The target is a pyridoxamine 5'-phosphate oxidase N-terminal domain-containing protein from Bacteroidia.

Target sequence: MATEGGGQPHASLIAITPVSEFRQIFFATYRNTRKFTNLINNGRVAVLIQGEDTELSHEPSGYALTAYGNAQEVGKTDYEEILKAHVHRNPDLANSLQSADLAVFLIKIETYQMVRGFDDVTWWPMGDSGL

Starting nanobody: QVQLVESGGGSVQAGGSLRLSCAASGYTYSIVGLGWFRQAPGKEREGVAALNRANGRTYYADSVKGRFTVSLDNAKNTVYLQMNSLKPEDTALYYCAAVAVDFSSPSGPRVHIYWGQGTQVTVSA

In silico complex, binder last:
Amino acid sequence: MATEGGGQPHASLIAITPVSEFRQIFFATYRNTRKFTNLINNGRVAVLIQGEDTELSHEPSGYALTAYGNAQEVGKTDYEEILKAHVHRNPDLANSLQSADLAVFLIKIETYQMVRGFDDVTWWPMGDSGL
Amino acid sequence: QVQLVESGGGSVQAGGSLRLSCAASGYTYSIVGLGWFRQAPGKEREGVAALNRANGRTYYADSVKGRFTVSLDNAKNTVYLQMNSLKPEDTALYYCAAVAVDFSSPSGPRVHIYWGQGTQVTVSA
């Protein structure tokens, strides 16, 4: 996930859980992190998801999906079932589930951009309209 | 996973119309885009129309722009292709495709492309 603070981009790995037919992304972060500080001041984010070509064993894919959106902090009690599912998929968070230091966010996705290979930004026709 | 089933193909005379349907089933929550591709005999598969599920934006190949309309019924998880003013050059096997995020991988989420089996469209002069 890419975030921004004071003109400085920051990239980090996040674990994600889909919400509302993948129109929203749920994730958790600790309040004492650069990404939390960035998100509170600017919710604009990009999330990169790599492609998998195992279904077409002989075709190199090299494709990825970028989700662009706006992240907002939400209440843990309002999203208990999603938080449980998220922790089940990410058990390292289990000890932090009740901690006040763990903040939870929803990204409202505004658009997806699909890229195939280095030069093929328009492989999936949404690439040109990306933003 | 995601399964795609196309329907509505057939034979029509030039200037006619057809409506293709593609029903998506399985883990449809993860679908981020839906589209239509076609392959004529001896040609490469080409993009025809696509829909971005996040914002509803549509895209069309230049060869079909103004004649074809893609739409989505979210409640039915069904994408449609309305094909008007059909030409013999539109004769092809038409495939539905879905771009989806797979959350089942141990190494984290992955993007996959799922394909239907295709439905034949034949346009006679």

Every structure and binding outcome here is a computed prediction, not a measurement.

What does G35Y+Y59S+I113Y do to the starting nanobody? Its Gly35 grazes target Trp124, Tyr59 rests on target Pro125, and Ile113 lies against target Tyr63, Met114 and Trp123.

Result: Predicted binding is weaker, and the start remains the working design. With no reliable placement of this candidate, crowding by the new tyrosines is only a guess.

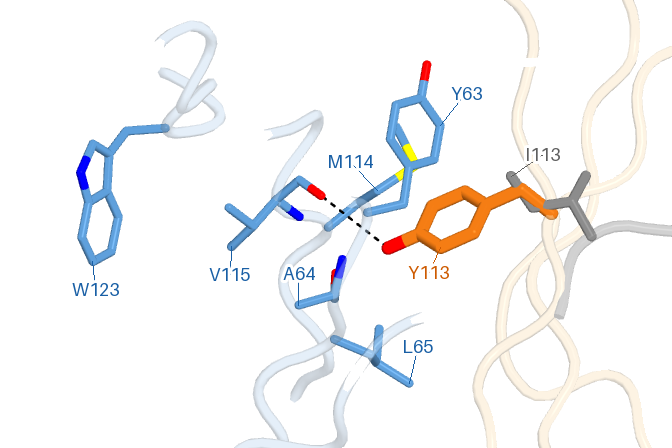
I113Y near target Tyr63, Met114 and Trp123, with the old side chain gray, the new one orange and target residues blue. Dashes in these pictures mark polar contacts in a single prediction; only those that persist from model to model count as bonds in the text.

In CDR3, Val111 nestles among target Ile49, Gln50, Tyr63, Leu65 and Met114, pairing its backbone with target Gln50 and Glu52. Binder His112 also touches Glu52. How does V111E+H112Y fare?

Result: Predicted affinity decreases, and no trustworthy complex emerges. Burying a charge in a largely hydrophobic pocket is a likely cost.

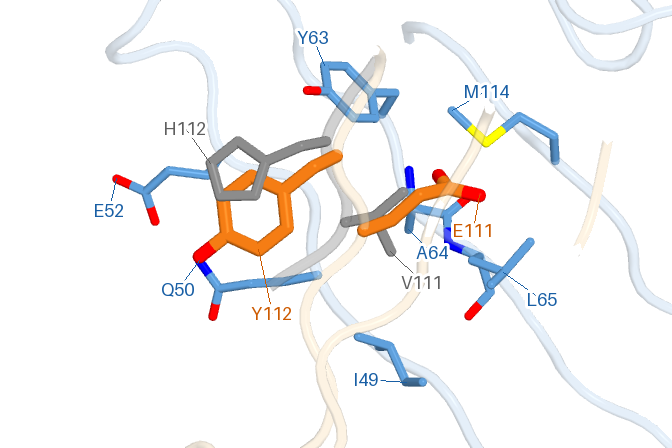
V111E+H112Y overlaid on the earlier pose, near target Ile49, Glu52 and Leu65.

What about R110F+V111E, pairing the same pocket change with a ring in place of binder Arg110, which leans on target Glu52?

Result: The modelled interaction gets weaker, and the binder's position is again uncertain. Suspicion falls on the shared glutamate, though neither candidate isolates it.

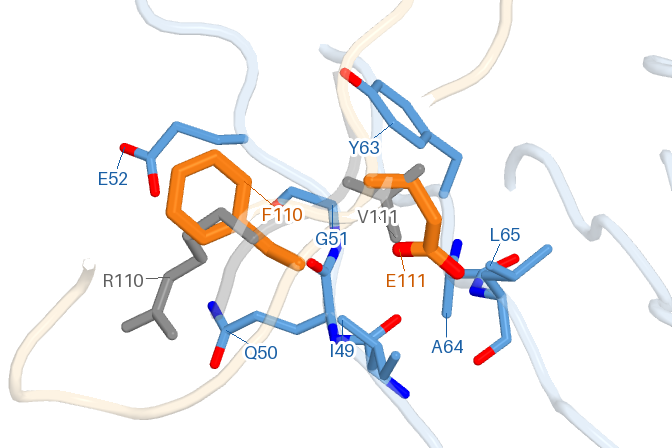
R110F+V111E overlaid on the earlier pose, near target Gln50, Glu52 and Tyr63.

CDR3's Val101 touches target Phe22 and Ile49. What if it shrinks along with the pocket valine, in V101G+V111A?

Result: Predicted binding is weaker. There is no dependable structure to inspect, but both changes remove hydrophobic surface that probably helps seat the loop.

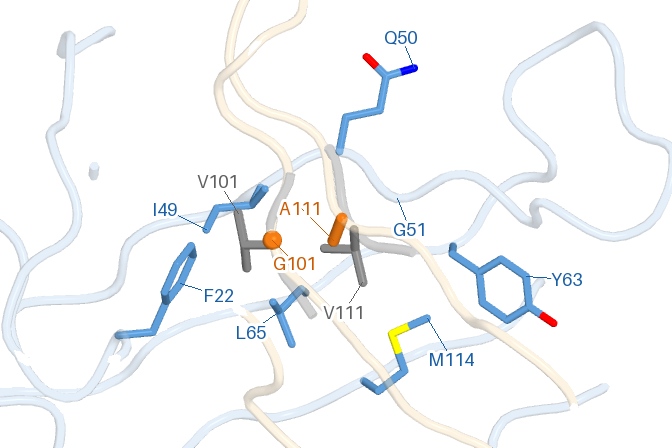
V101G+V111A near target Phe22, Ile49 and Leu65.

In CDR1, Tyr27 has no lasting target contact and Tyr29 lies on target Glu21, while CDR2's Arg57 hydrogen-bonds to the backbone of target Ser129. What follows from Y27Q+Y29R+R57M?

Result: Predicted affinity is about the same, so the changes are dropped. Arg29 still meets Glu21, and Met57 gives up the hydrogen bond, which may therefore matter little.

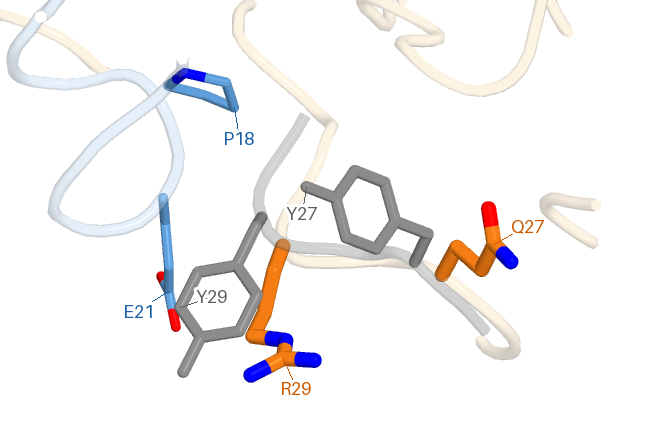
Y27Q+Y29R with target Pro18 and Glu21.

CDR2's Asn52 hydrogen-bonds to target Thr111 and the backbone of target Tyr112. What happens with N52F?

Result: The modelled interaction holds roughly steady, and the working design stands. Phe52 lies against the same two residues, so packing may offset the lost hydrogen bonds.

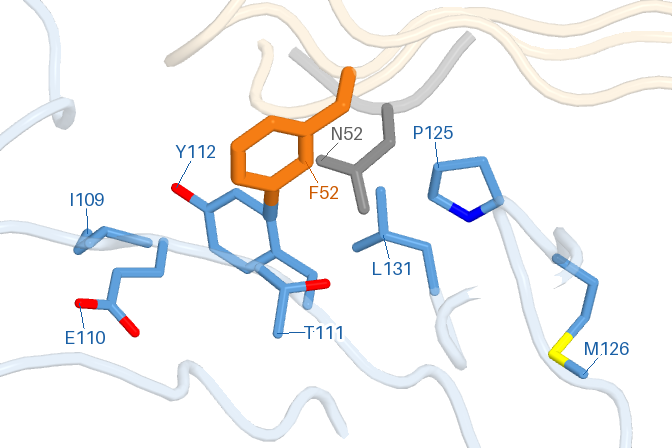
N52F beside target Thr111 and Tyr112.

Return to binder Gly35, near target Trp124, and binder Tyr59, on target Pro125. CDR3's Ser104 has no steady partner. How does G35E+Y59L+S104R compare?

Result: Predicted affinity increases, and this becomes the working design. Glu35 forms a salt bridge with target Arg116 and a hydrogen bond to Trp124. Leu59 spans target Trp123, Trp124 and Pro125, while Arg104 stays unpartnered. The new charge pair is a plausible cause, though the three changes are not separated.

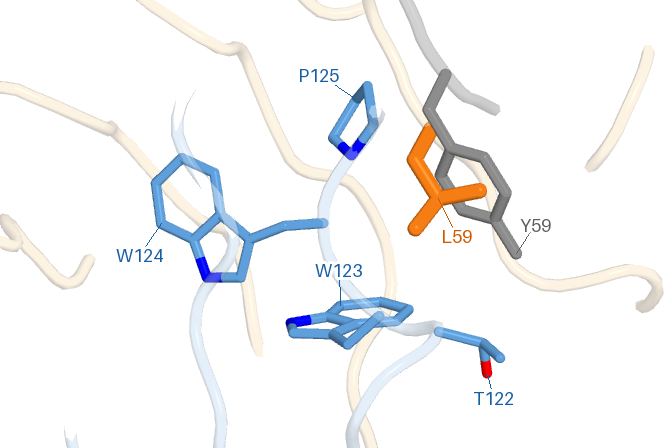
Y59L near target Trp123, Trp124 and Pro125.

CDR1's Val32 sits against target Phe22, Leu65 and Tyr112. What does a small polar side chain do there, in V32S?

Result: Predicted binding is far weaker, and the binder cannot be placed with confidence. Serine probably covers these hydrophobic residues poorly and leaves a hydroxyl without a partner.

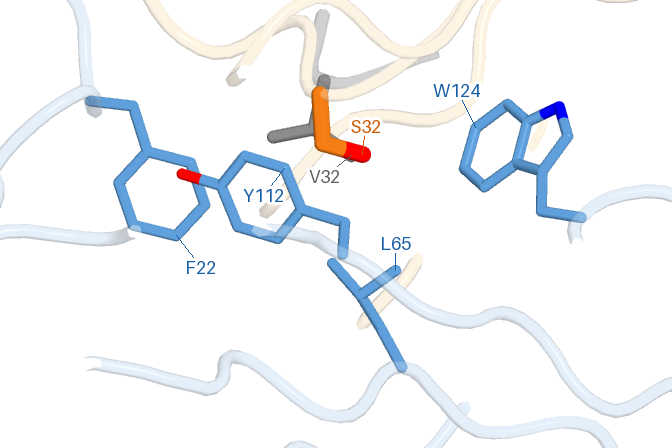
V32S near target Phe22, Leu65 and Tyr112.

Binder Val101 meets target Phe22 and Ile49, and its CDR3 neighbour Phe103 covers target Ile16, Pro18 and Phe22. What if each grows a little, in V101I+F103Y?

Result: The modelled interaction gets stronger, and both changes carry forward. Ile101 additionally reaches target Leu65 and Tyr112, and Tyr103 touches target Arg89. Together they seem to fill the hydrophobic surface more completely.

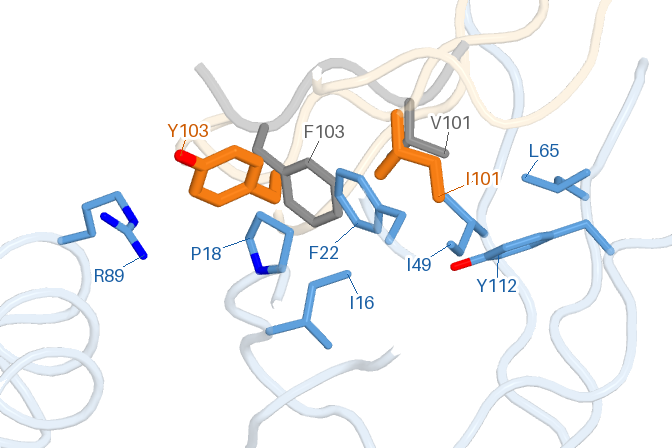
V101I+F103Y among target Phe22, Leu65, Arg89 and Tyr112.

Binder Tyr29 now rests on target Pro18 and Glu21 and hydrogen-bonds to the target backbone at Ser20 and Glu21. Binder Tyr103 covers target Ile16, Pro18, Phe22 and Arg89. Where does Y29S+Y103Q lead?

Result: Predicted affinity decreases sharply. Ser29 merely brushes Phe22, while Gln103 hydrogen-bonds to Arg89 but leaves Ile16 and Phe22. The new bond apparently cannot replace what the two rings provide.

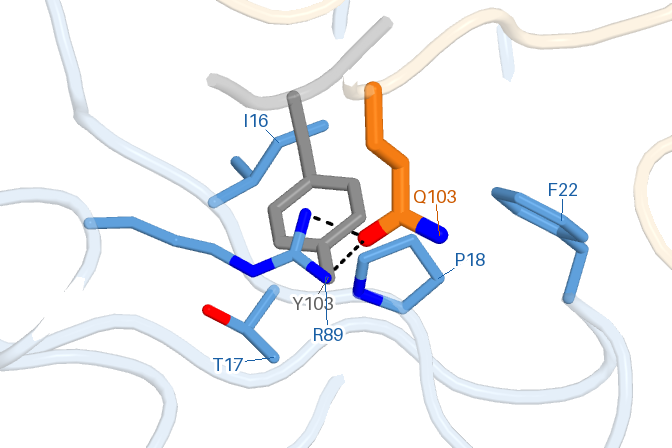
Y103Q near target Ile16, Pro18, Phe22 and Arg89.

What does V111M do in the pocket where the binder's valine touches target Ile49, Tyr63 and Leu65?

Result: Predicted binding is weaker. Met111 keeps the backbone pairing and reaches target Gly51, Ala64 and Met114, but loses Ile49 and the backbone hydrogen bond to Tyr63. A short, branched shape seems to fit better.

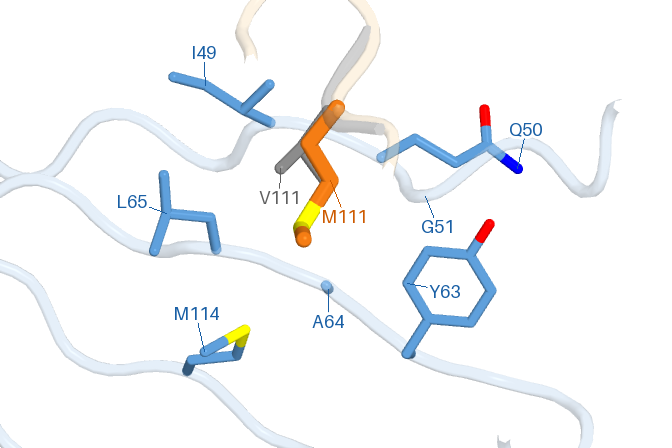
V111M among target Ile49, Tyr63, Leu65 and Met114.

CDR1's Gly33 makes no lasting contact with the target. What comes of giving it a side chain with G33L?

Result: Predicted affinity increases, and Leu33 joins the working design. It settles against target Tyr112, while binder Ser30 gains target Phe22 and binder Ala54 gains target Ile109. Leucine probably fills a vacant space beside the aromatic ring.

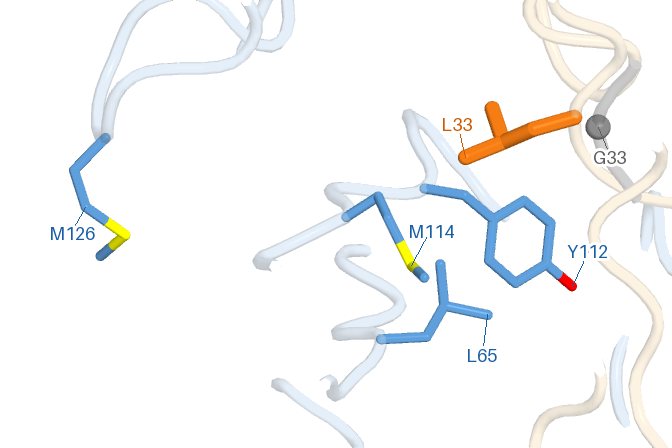
G33L near target Leu65, Tyr112 and Met114.

Binder Asn52 still bonds to target Thr111 and Tyr112, and binder Leu59 lies on target Trp123 and Trp124. What is the effect of N52D+L59Y?

Result: Predicted binding is stronger, and both changes are kept. Asp52 makes the same hydrogen bonds, and the restored Tyr59 rests on Trp124. These contacts do not explain the gain.

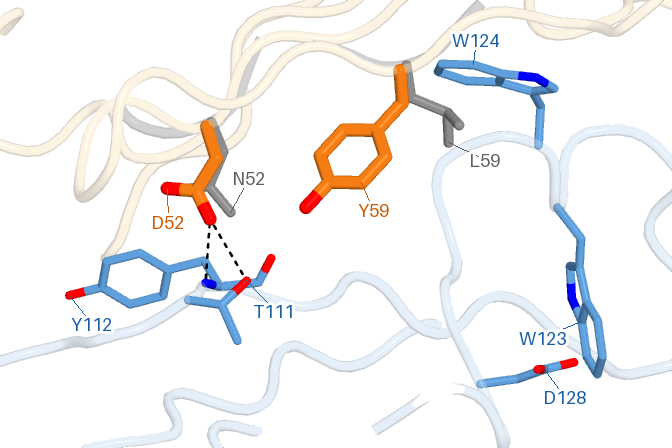
N52D+L59Y near target Thr111, Tyr112 and Trp124.

Binder Leu33 touches target Tyr112, Ile101 spans target Phe22, Ile49, Leu65 and Tyr112, and Arg104 skims target Arg89. How does L33F+I101M+R104H turn out?

Result: The modelled interaction gets much weaker. Phe33 meets target Trp124 instead, Met101 loses Leu65 and Tyr112, and His104 has no steady partner. Reduced packing around Tyr112 may be responsible, but no single change can be blamed.

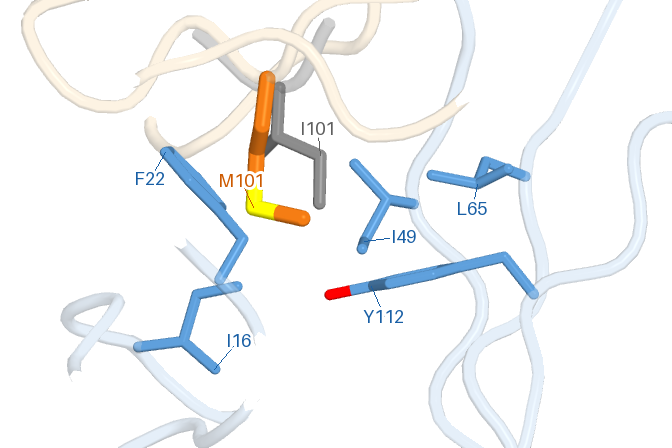
I101M among target Phe22, Ile49, Leu65 and Tyr112.

Besides filling its pocket, binder Val111 hydrogen-bonds through its backbone to target Gln50, Glu52 and Tyr63. What about V111P?

Result: Predicted affinity decreases. Pro111 still occupies the pocket, but those hydrogen bonds disappear, probably because proline lacks an amide hydrogen and constrains the backbone.

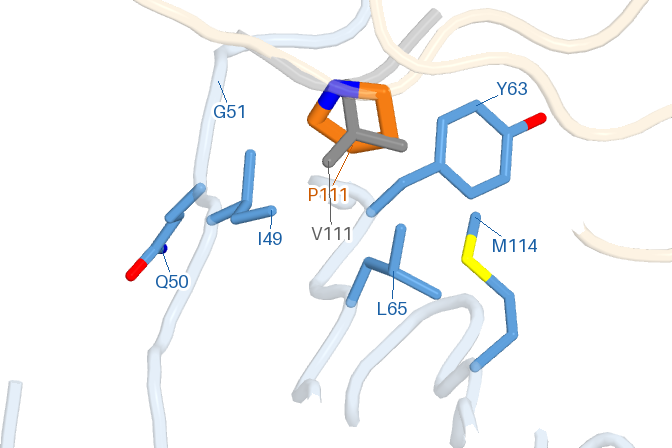
V111P near target Ile49, Gln50 and Tyr63.

Binder Arg110 now lies along target Gln50 and forms a salt bridge with target Glu52. What does R110Y bring?

Result: Predicted binding is essentially unchanged, so arginine stays. Tyr110 rests against both residues, suggesting that packing can stand in for this salt bridge.

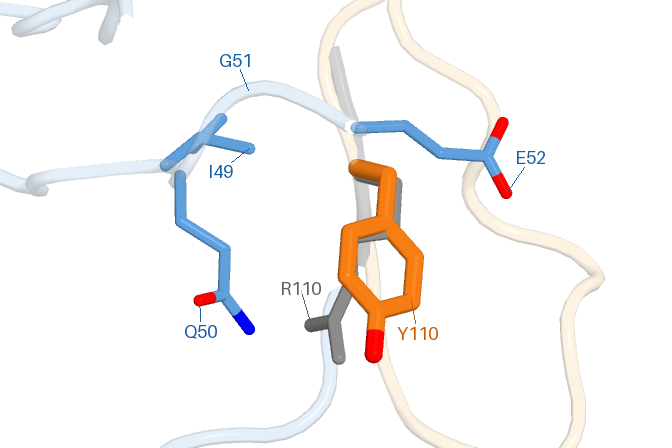
R110Y beside target Gln50 and Glu52.

Binder Val111 still touches target Ile49, Gln50, Tyr63 and Leu65. How does V111M behave now that the working design carries Leu33, Asp52 and Tyr59?

Result: Once more the modelled interaction gets weaker. Methionine again trades Ile49 and the hydrogen bond to Tyr63 for target Gly51, Ala64 and Met114, which points to a local mismatch in shape.

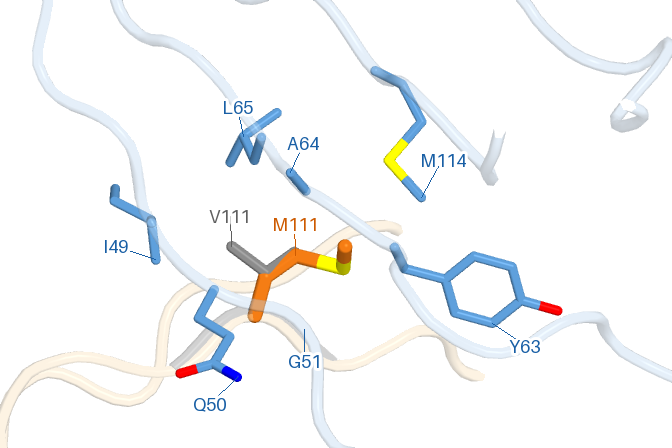
V111M near target Ile49, Gly51, Tyr63 and Ala64.

The best design overall is the working design reached with N52D+L59Y. It differs from the start by G33L+G35E+N52D+V101I+F103Y+S104R, its predicted binding is far stronger, and its interface is modelled with confidence.

Final sequence: QVQLVESGGGSVQAGGSLRLSCAASGYTYSIVLLEWFRQAPGKEREGVAALDRANGRTYYADSVKGRFTVSLDNAKNTVYLQMNSLKPEDTALYYCAAVAIDYRSPSGPRVHIYWGQGTQVTVSA

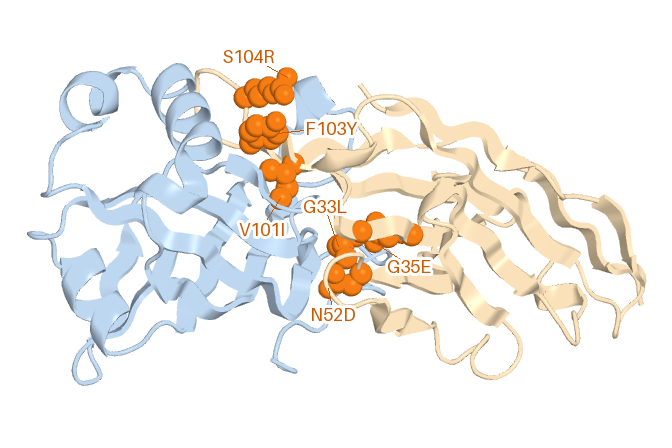
The final complex, with the target pale blue, the binder pale orange and side chains that differ from the start as orange spheres.

What, then, does this target want? The predictions favor branched hydrophobic side chains over target Phe22, Ile49, Leu65 and Tyr112, supplied by binder Val32, Leu33, Ile101 and Val111, with the backbone of Val111 free to pair with target Gln50 and Glu52. On evidence from combined changes, they also favor aromatic rings at binder positions 29 and 103 near target Pro18, binder Glu35 opposite target Arg116, and binder Asp52 and Tyr59 against target Thr111 and Trp124, respectively.

Binder positions 27, 57 and 110 appear more tolerant. The predictions argue against small or polar replacements in the hydrophobic core, methionine or proline at binder position 111, and assuming that a bulkier side chain will fit better.